The target is a Uma2 family endonuclease from Thermoflexibacteraceae.

Target sequence: MKTLTHISIDDYLLQESQAEYKSEYHAGEIVAMAGAREPHNAIVSNLIILLGQCLWKGKCRVYPSDLLISLPECEKFVYADVSIVCEKVALGEQRYGIDVLLNPTVVIEVLSESTELYDRVEKFACYKTLKSMQQYVLVDSRKVLIETFTRTAENDWLLKSISDKGKKVKIGECEILVEDIYHHVVFEKEENISQK

Starting minibinder: RVRVRSLNPDVEVTLRRVREVPLPDGRVFYLLDLRARFPDGAPTRFSVFVYRDEGARRRRQVVRFQDGRRISILIVE

Predicted complex (target, then binder):
Amino acid sequence: MKTLTHISIDDYLLQESQAEYKSEYHAGEIVAMAGAREPHNAIVSNLIILLGQCLWKGKCRVYPSDLLISLPECEKFVYADVSIVCEKVALGEQRYGIDVLLNPTVVIEVLSESTELYDRVEKFACYKTLKSMQQYVLVDSRKVLIETFTRTAENDWLLKSISDKGKKVKIGECEILVEDIYHHVVFEKEENISQK
Amino acid sequence: RVRVRSLNPDVEVTLRRVREVPLPDGRVFYLLDLRARFPDGAPTRFSVFVYRDEGARRRRQVVRFQDGRRISILIVE
């Protein structure tokens, strides 16, 4: 019986170009995406509308969750829920018809119970290695909570937490009412899966 | 004809589609589109590539999910 123990980046990109379902690449390993619930999808939709409108006439571009991002210092290729690029878009060498983004300015991840630890810790640590990254944003899909980590002039990361729907959060150069990010979002009670 | 089953007793795996993907260097992958049902009932869809290997008709593959779950599947040609 044979097992795949290490997959090359080229083989991953070929597989990703042909596969029906998205997967990430983590240092030789293919990692299947977790399914997204309706509240997660609603928040992503709201973010695209709000950020798209705010940034329409400026230099920044907003991308939905189908644009693969390279994290070379972690040897990873990942998908963000929303990404913003404020410099000239830099793409890696195109292989098999897949574009790979190199220079996100802002990355936004919408948290679920099952993916929170990964997004909060490991994924953020990898995004920090990109010189282009200025802000990482976590939007909770289970309750009203938004956390922003903004790169400072001293190259540290400033955390701000906002849970009041009446307040605004700054994402990139956009001041967005928290209530609008959660527009038409109905939270569901989830079973406890924190031990995974 | 490729068949797949779960080696995890509480996880059901269904093979939805198999495609053969020829590579320029002469290798062939099987691209398997699968669905896993975990004990909580929520289905998870995923894809697996495995080399076609005429000398190994049975292959075990570990599938890791973004949420930390793992399953083992047996692929039988």
């Amino acid at each position: 019986m044979k097992t795949l123990t290490h997959i090359s980046i080229d083989d991953y990109l070929l597989q990703e170009s042909q596969a029906e379902y998205k997967s990430e690449y983590h240092a030789g390993e293919i990692v299947a995406m977790a399914g997204a619930r309706e509240p997660h999808n609603a928040i992503v939709s709201n973010l695209i509308i709000l950020l798209g409108q705010c940034l329409w006439k400026g230099k920044c571009r907003v991308y939905p969750s189908d644009l693969l991002i390279s994290l070379p210092e972690c040897e990873k290729f990942v998908y963000a829920d929303v990404s913003i690029v404020c410099e000239k878009v830099a793409l890696g060498e195109q292989r098999y018809g897949i574009d790979v983004l190199l220079n996100p300015t802002v990355v936004i991840e919408v948290l679920s119970e099952s993916t929170e630890l990964y997004d909060r810790v490991e994924k953020f640590a990898c995004y920090k290695t990109l010189k282009s990254m200025q802000q990482y944003v976590l939007v909770d899909s289970r309750k009203v909570l938004i956390e922003t980590f903004t790169r400072t002039a001293e190259n540290d990361w400033l955390l701000k937490s906002i849970s009041d729907k009446g307040k605004k959060v700054k994402i990139g150069e956009c001041e967005i009412l928290v209530e609008d990010i959660y527009h038409h979002v109905v939270f569901e009670k989830e079973e406890n899966i924190s031990q995974k | 004809r490729v068949r797949v089953r779960s080696l995890n007793p509480d996880v059901e795996v269904t093979l939805r589609r198999v495609r053969e993907v020829p590579l320029p260097d002469g290798r062939v992958f099987y691209l398997l589109d699968l669905r896993a049902r975990f004990p909580d009932g929520a289905p998870t869809r995923f894809s697996v590539f495995v080399y076609r290997d005429e000398g190994a008709r049975r292959r075990r593959q570990v599938v890791r999910f973004q949420d930390g779950r793992r399953i083992s599947i047996l692929i039988v040609e």

All structures and binding outcomes here are computed predictions, with no experiment behind them.

## Mutant 1

What does F29P/F46T do to the binder's third and fourth strands? It is predicted to weaken binding greatly, so the starting design remains the current lead. Binder Phe29 rests against target Leu14, while Phe46 only grazes target Tyr21 and Ala32. The mutant has no reliably modelled placement. Proline lacks a backbone NH and may disrupt the sheet, though its effect is not isolated.

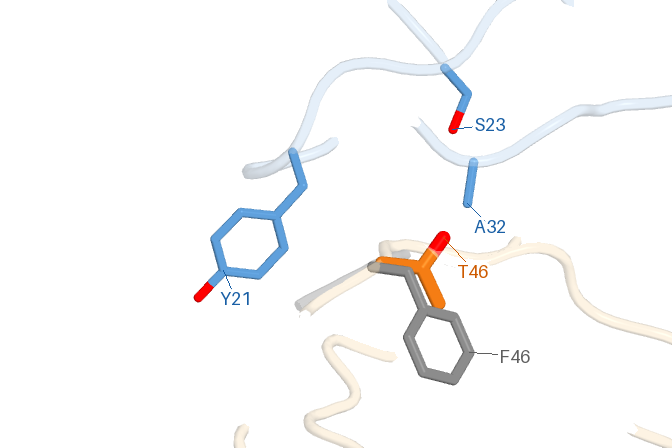
F46T overlaid on the earlier pose near target Tyr21, Ser23 and Ala32, with the old side chain gray, the new orange and target residues blue. Here and below, any dashes link polar atoms that lie close in one sampled model; the text follows the consensus of the predictions, so the two can differ.

## Mutant 2

How does Q66T, in a binder loop, fare? It brings a predicted gain and becomes the current lead. Gln66 hydrogen-bonds to target Glu24 and touches Met33 and Tyr118. Thr66 instead packs against Glu24 and Met33 and adds a hydrogen bond to the target's Ala34 backbone, keeping the backbone pairing with Ala32. A short polar side chain seems to suit this close approach.

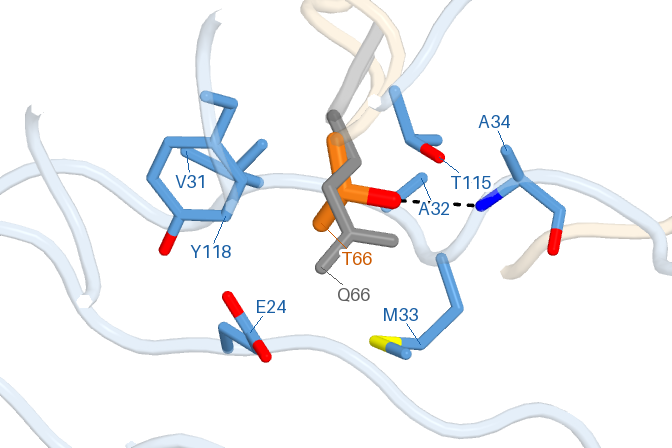
Q66T among target Glu24, Ala32, Met33, Ala34 and Tyr118.

## Mutant 3

What follows from R19E/T44K/R60Q/R64L, spread over three strands? A large loss is predicted, with no dependable pose, and the mutant is dropped. In the current lead, Arg19 hydrogen-bonds to the target's Gln18 backbone, Thr44 touches target Ala34, and Arg60 has no lasting contact. Binder Arg64 forms a salt bridge with target Glu29, which leucine cannot replace, so that loss may contribute.

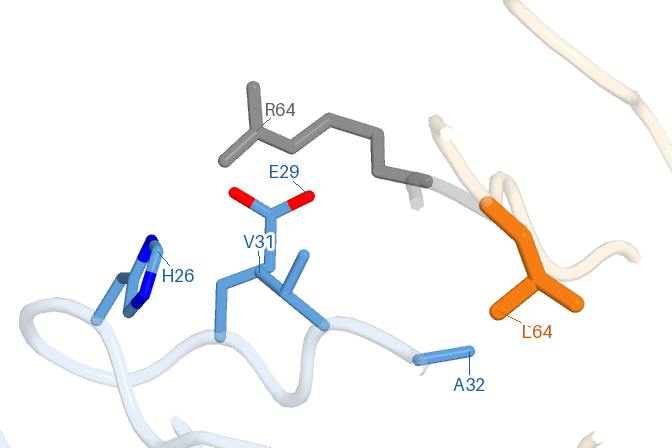
R64L overlaid on the earlier pose beside target His26, Glu29, Val31 and Ala32.

## Mutant 4

What about F38W/A56V, both in loops? The pair is predicted to strengthen binding and joins the current lead. Both side chains grow, but neither position steadily touches the target before or after, so contacts do not explain the result.

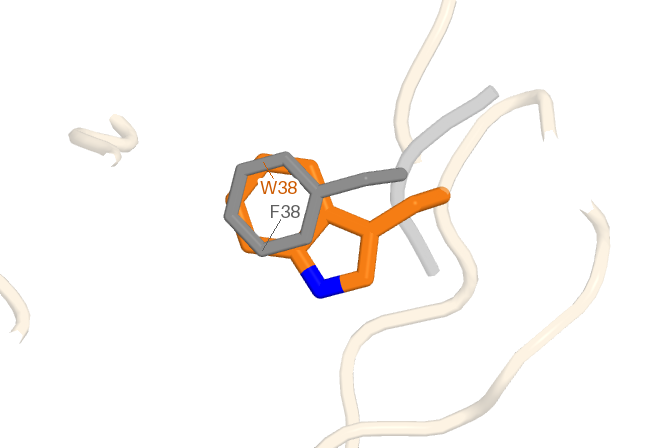
F38W, with no target residue close enough to draw.

## Mutant 5

Does S47N, on the fourth strand, make a difference? Predicted binding is essentially unchanged, and the current lead keeps its serine. Ser47 hydrogen-bonds to the target's Tyr21 backbone. The longer asparagine also reaches the Glu20 backbone and touches target Ala19, but binder Leu31 loses its own contact with Ala19. These changes may cancel.

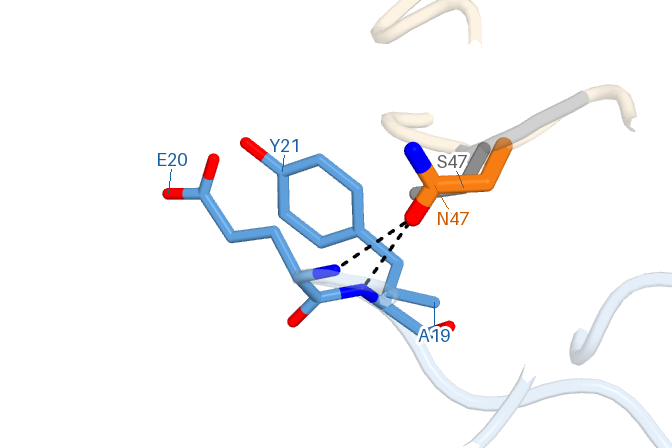
S47N beside target Ala19, Glu20 and Tyr21.

## Mutant 6

How does the binder respond to F46A/D67N? Predicted binding weakens sharply, and neither mutation is kept. Binder Phe46 only brushes the target, while the loop residue Asp67 lies against target Ala34 and Ser114. With no trustworthy model of the complex, the cause could be lost bulk, lost charge or both.

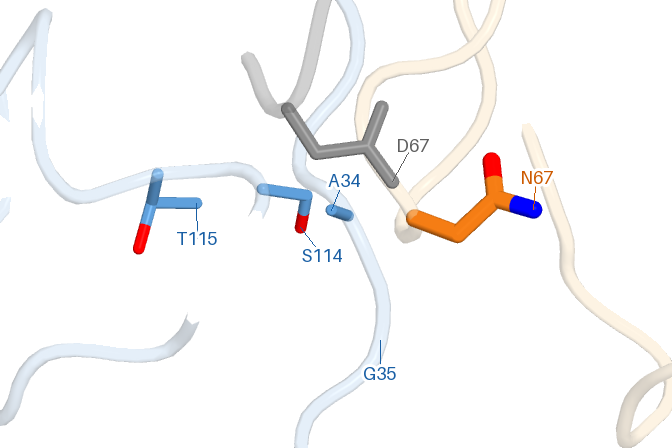
D67N overlaid on the earlier pose near target Ala34, Gly35, Ser114 and Thr115.

## Mutant 7

What happens with G41M/F46L/S47N/F49L, in a loop and the fourth strand? The set is predicted to strengthen binding, and all four enter the current lead. Binder Leu46 packs on target Ala32, which phenylalanine only skimmed, and Leu49 preserves the contacts with target Ile7, Gln15 and Ile30. Asn47 repeats its earlier trade, position 41 stays clear of the target, and binder Arg64 gains contact with target Val31. Since S47N alone changes little, the other mutations probably matter, but none can be singled out.

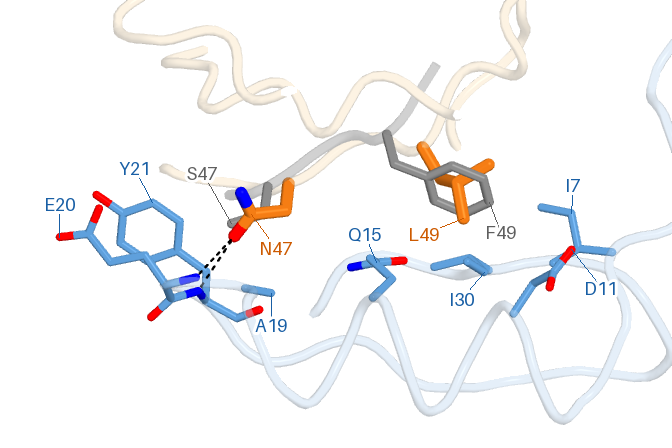
S47N/F49L with target Ile7, Gln15, Ala19, Glu20, Tyr21 and Ile30.

## Mutant 8

Where does R19H/N47D/L49I/R64L leave the design? The predicted loss is large, with no settled pose, so the current lead stands. Binder Arg19 and Asn47 both hydrogen-bond to target backbone, and aspartate lacks asparagine's donor group while bringing negative charge near target Glu20. Isoleucine reshapes the side chain facing target Ile7 and Ile30, and Leu64 cannot form the salt bridge to target Glu29. Any of these could contribute.

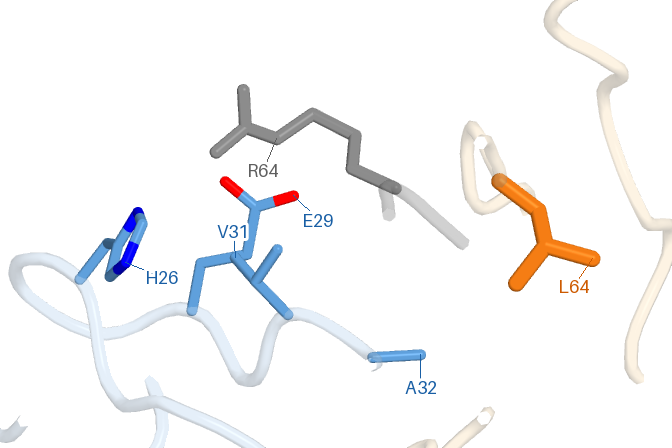
R64L overlaid on the earlier pose near target His26, Glu29, Val31 and Ala32.

## Mutant 9

What does R60L do on the fifth strand? It is predicted to weaken binding and is set aside. Arg60 has no steady partner, whereas leucine touches target Met1. Meanwhile, binder Arg16 loses its hydrogen bond to target Tyr21, and Leu49 loses touch with target Ile7. A contact at the target's terminus apparently does not offset these changes.

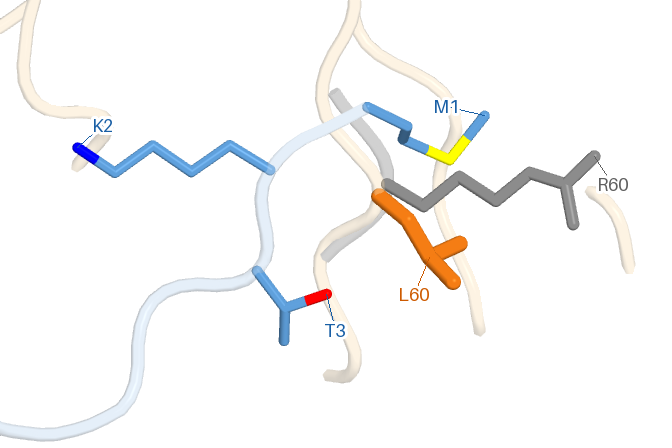
R60L near target Met1, Lys2 and Thr3.

## Mutant 10

And R58E, a charge reversal on the same strand? The prediction hardly moves, and the current lead is retained. Neither side chain holds a contact with the target, which may explain why either charge is tolerated.

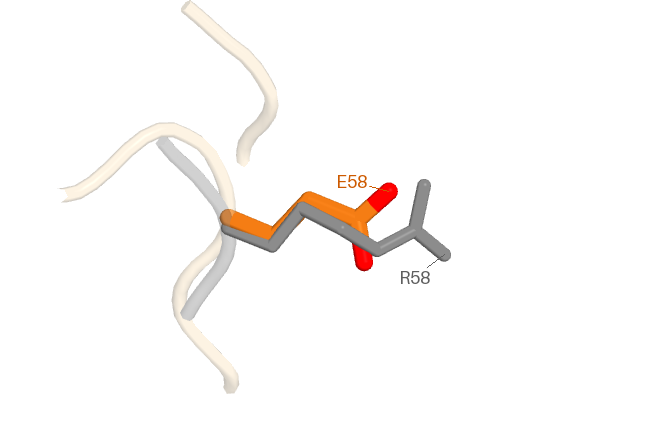
R58E, with no target residue within drawing range.

## Mutant 11

How does F65H, at the end of that strand, compare? It gives a large predicted loss and is discarded. Both rings contact target Ala32, but with histidine, binder Leu46 no longer does. Binder Asn47 exchanges its hydrogen bond to the target's Glu20 backbone for one to Ser23, and Arg16 releases target Tyr21. The larger, nonpolar phenylalanine probably helps hold the neighbouring packing together.

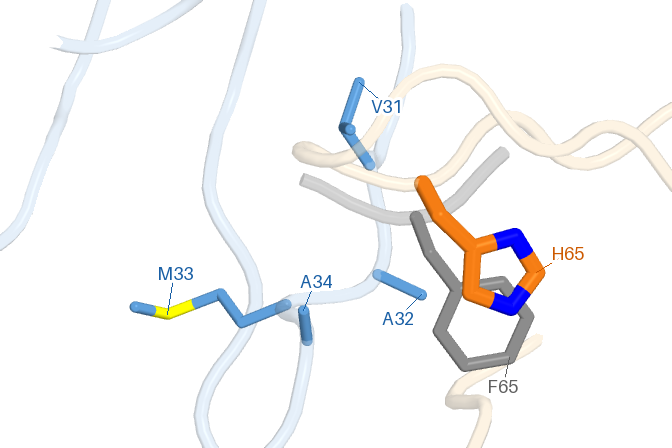
F65H beside target Val31, Ala32, Met33 and Ala34.

## Mutant 12

What comes of L23N/Y51N/R64D/D67S? Binding is predicted to weaken severely, leaving no credible pose, and the current lead stays. Binder Leu23 and Tyr51 both contact target Asp11, the tyrosine through a hydrogen bond, and Asp67 touches target Ala34 and Ser114. Polar replacements may not preserve these contacts, and Asp64 would face the like charge of target Glu29.

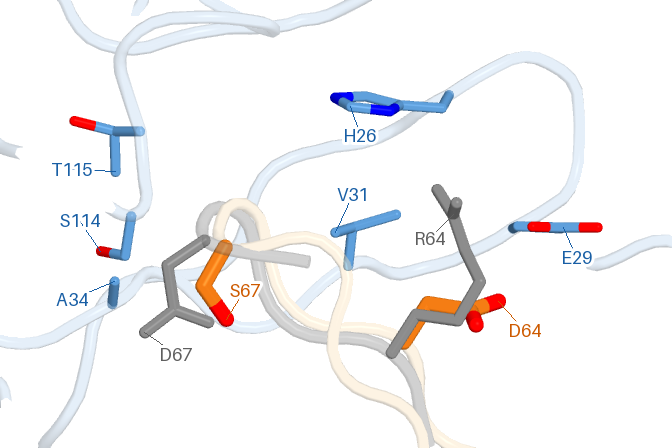
R64D/D67S with target Glu29, Val31, Ala34 and Ser114.

## Mutant 13

What is the effect of R16F/L23Y/D33K/R59T, across three strands? A steep loss is predicted, and the mutant is not kept. Binder Lys33 turns a like-charge pairing with target Glu20 into a salt bridge, Tyr23 adds contact with target Leu14, and Thr59 reaches target Met1 and Thr3. However, Phe16 gives up the hydrogen bond to target Tyr21, while binder Phe29, Leu46 and Asn47 lose contacts with target Gln15, Ala32 and Glu20, respectively. The new interactions may come at the expense of the central fit.

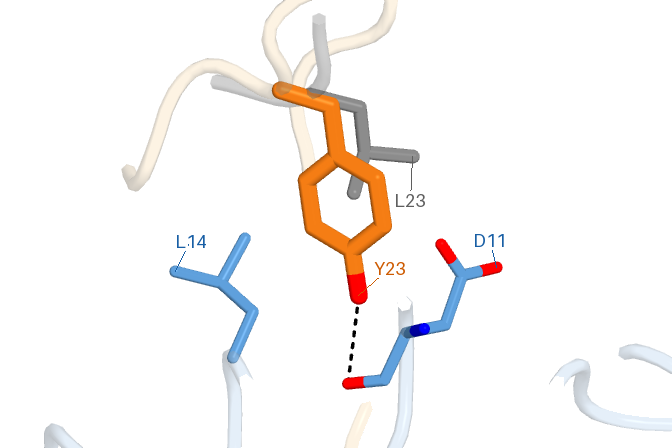
L23Y beside target Asp11 and Leu14.

## Mutant 14

How about R17H/R27Q/L49H/F65S, one on each of four strands? Predicted binding falls heavily, with no reliable placement, so the current lead holds. Binder Arg17 and Arg27 form salt bridges with target Glu20 and Asp11, and both lose their full charge. Polar residues also replace Leu49, facing target Ile7 and Ile30, and Phe65, facing Ala32. Their separate effects are unknown.

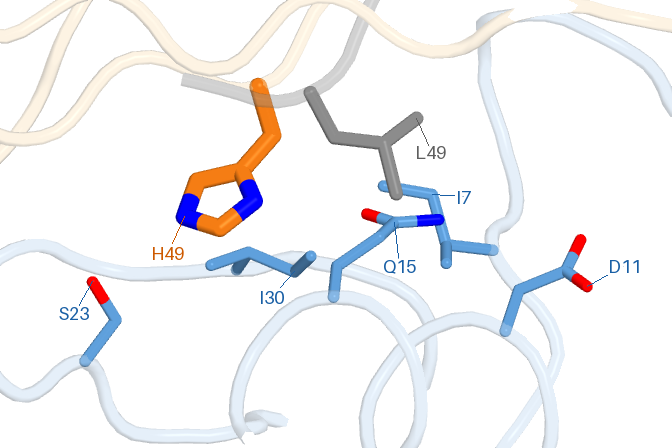
L49H among target Ile7, Asp11, Gln15, Ser23 and Ile30.

## Mutant 15

Does E77R, at the binder's C-terminus, matter? No real change in binding is predicted, and it is not adopted. Neither residue steadily meets the target. Binder Arg16 loses its hydrogen bond to target Tyr21, suggesting that this bond alone does not account for earlier losses.

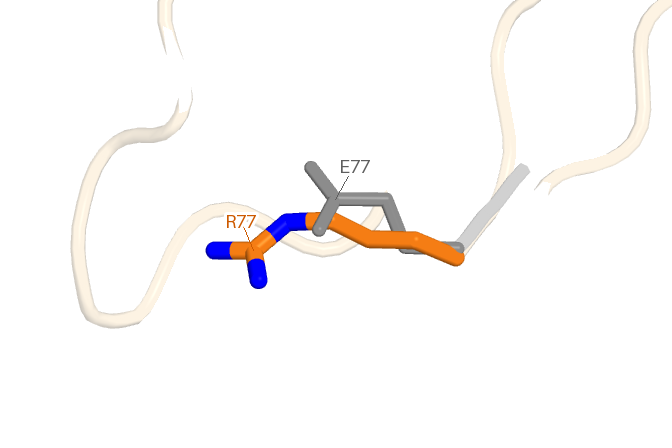
E77R, with no target residue near enough to show.

## Mutant 16

What does R19L/L31Q/R45I/N47A do across strands two to four? It is predicted to weaken binding markedly and is left behind. Binder Leu19 and Ala47 lose the hydrogen bonds to the target's Gln18, Glu20 and Tyr21 backbone, although Ala47 gains contact with Gln15. Binder Gln31 loses touch with target Gln18, while Ile45 still meets target Tyr21. Binder Arg17's salt bridge to target Glu20 also disappears. Together, the mutations seem to loosen the hold on this stretch.

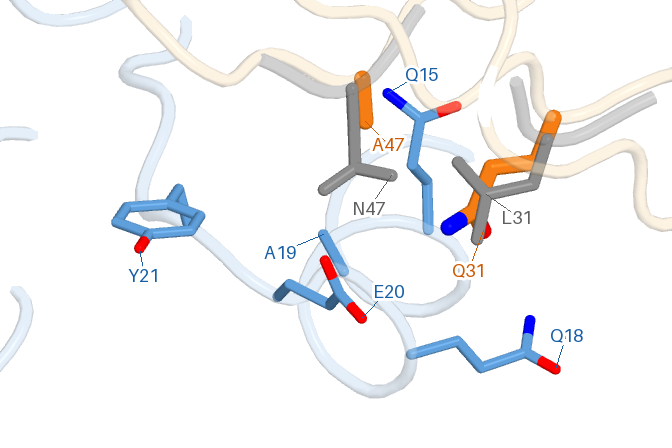
N47A/L31Q near target Gln15, Gln18, Ala19, Glu20 and Tyr21.

## What the target wants

The best design is mutant 7, carrying F38W/G41M/F46L/S47N/F49L/A56V/Q66T, with a large predicted gain over the start.

Final sequence: RVRVRSLNPDVEVTLRRVREVPLPDGRVFYLLDLRARWPDMAPTRLNVLVYRDEGVRRRRQVVRFTDGRRISILIVE

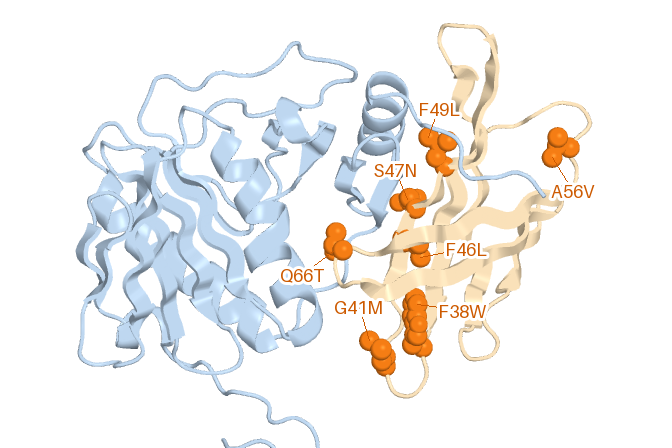
The final complex, with the target pale blue, the binder pale orange and changed side chains as orange spheres.

The predictions favor a binder sheet that pairs with the target's Ala32 backbone through positions 64 and 66, with a short, polar threonine at 66. They favor nonpolar side chains at binder 46 and 65 against target Ala32, at 49 against Ile7 and Ile30, and at 21, 29 and 31 along the helix bearing Leu14, Gln15 and Gln18.

Binder arginines 17, 27 and 64 complement target Glu20, Asp11 and Glu29. Binder Arg19 and either serine or asparagine at 47 hydrogen-bond to target backbone, while Tyr51 does so to Asp11. Most of these preferences are inferred from contacts and combined mutations.

The clearest changes to avoid are histidine at binder 65 and leucine at 60, each a predicted loss alone. Removing Arg64, putting proline in a strand, or trading central packing for peripheral contacts also looks risky.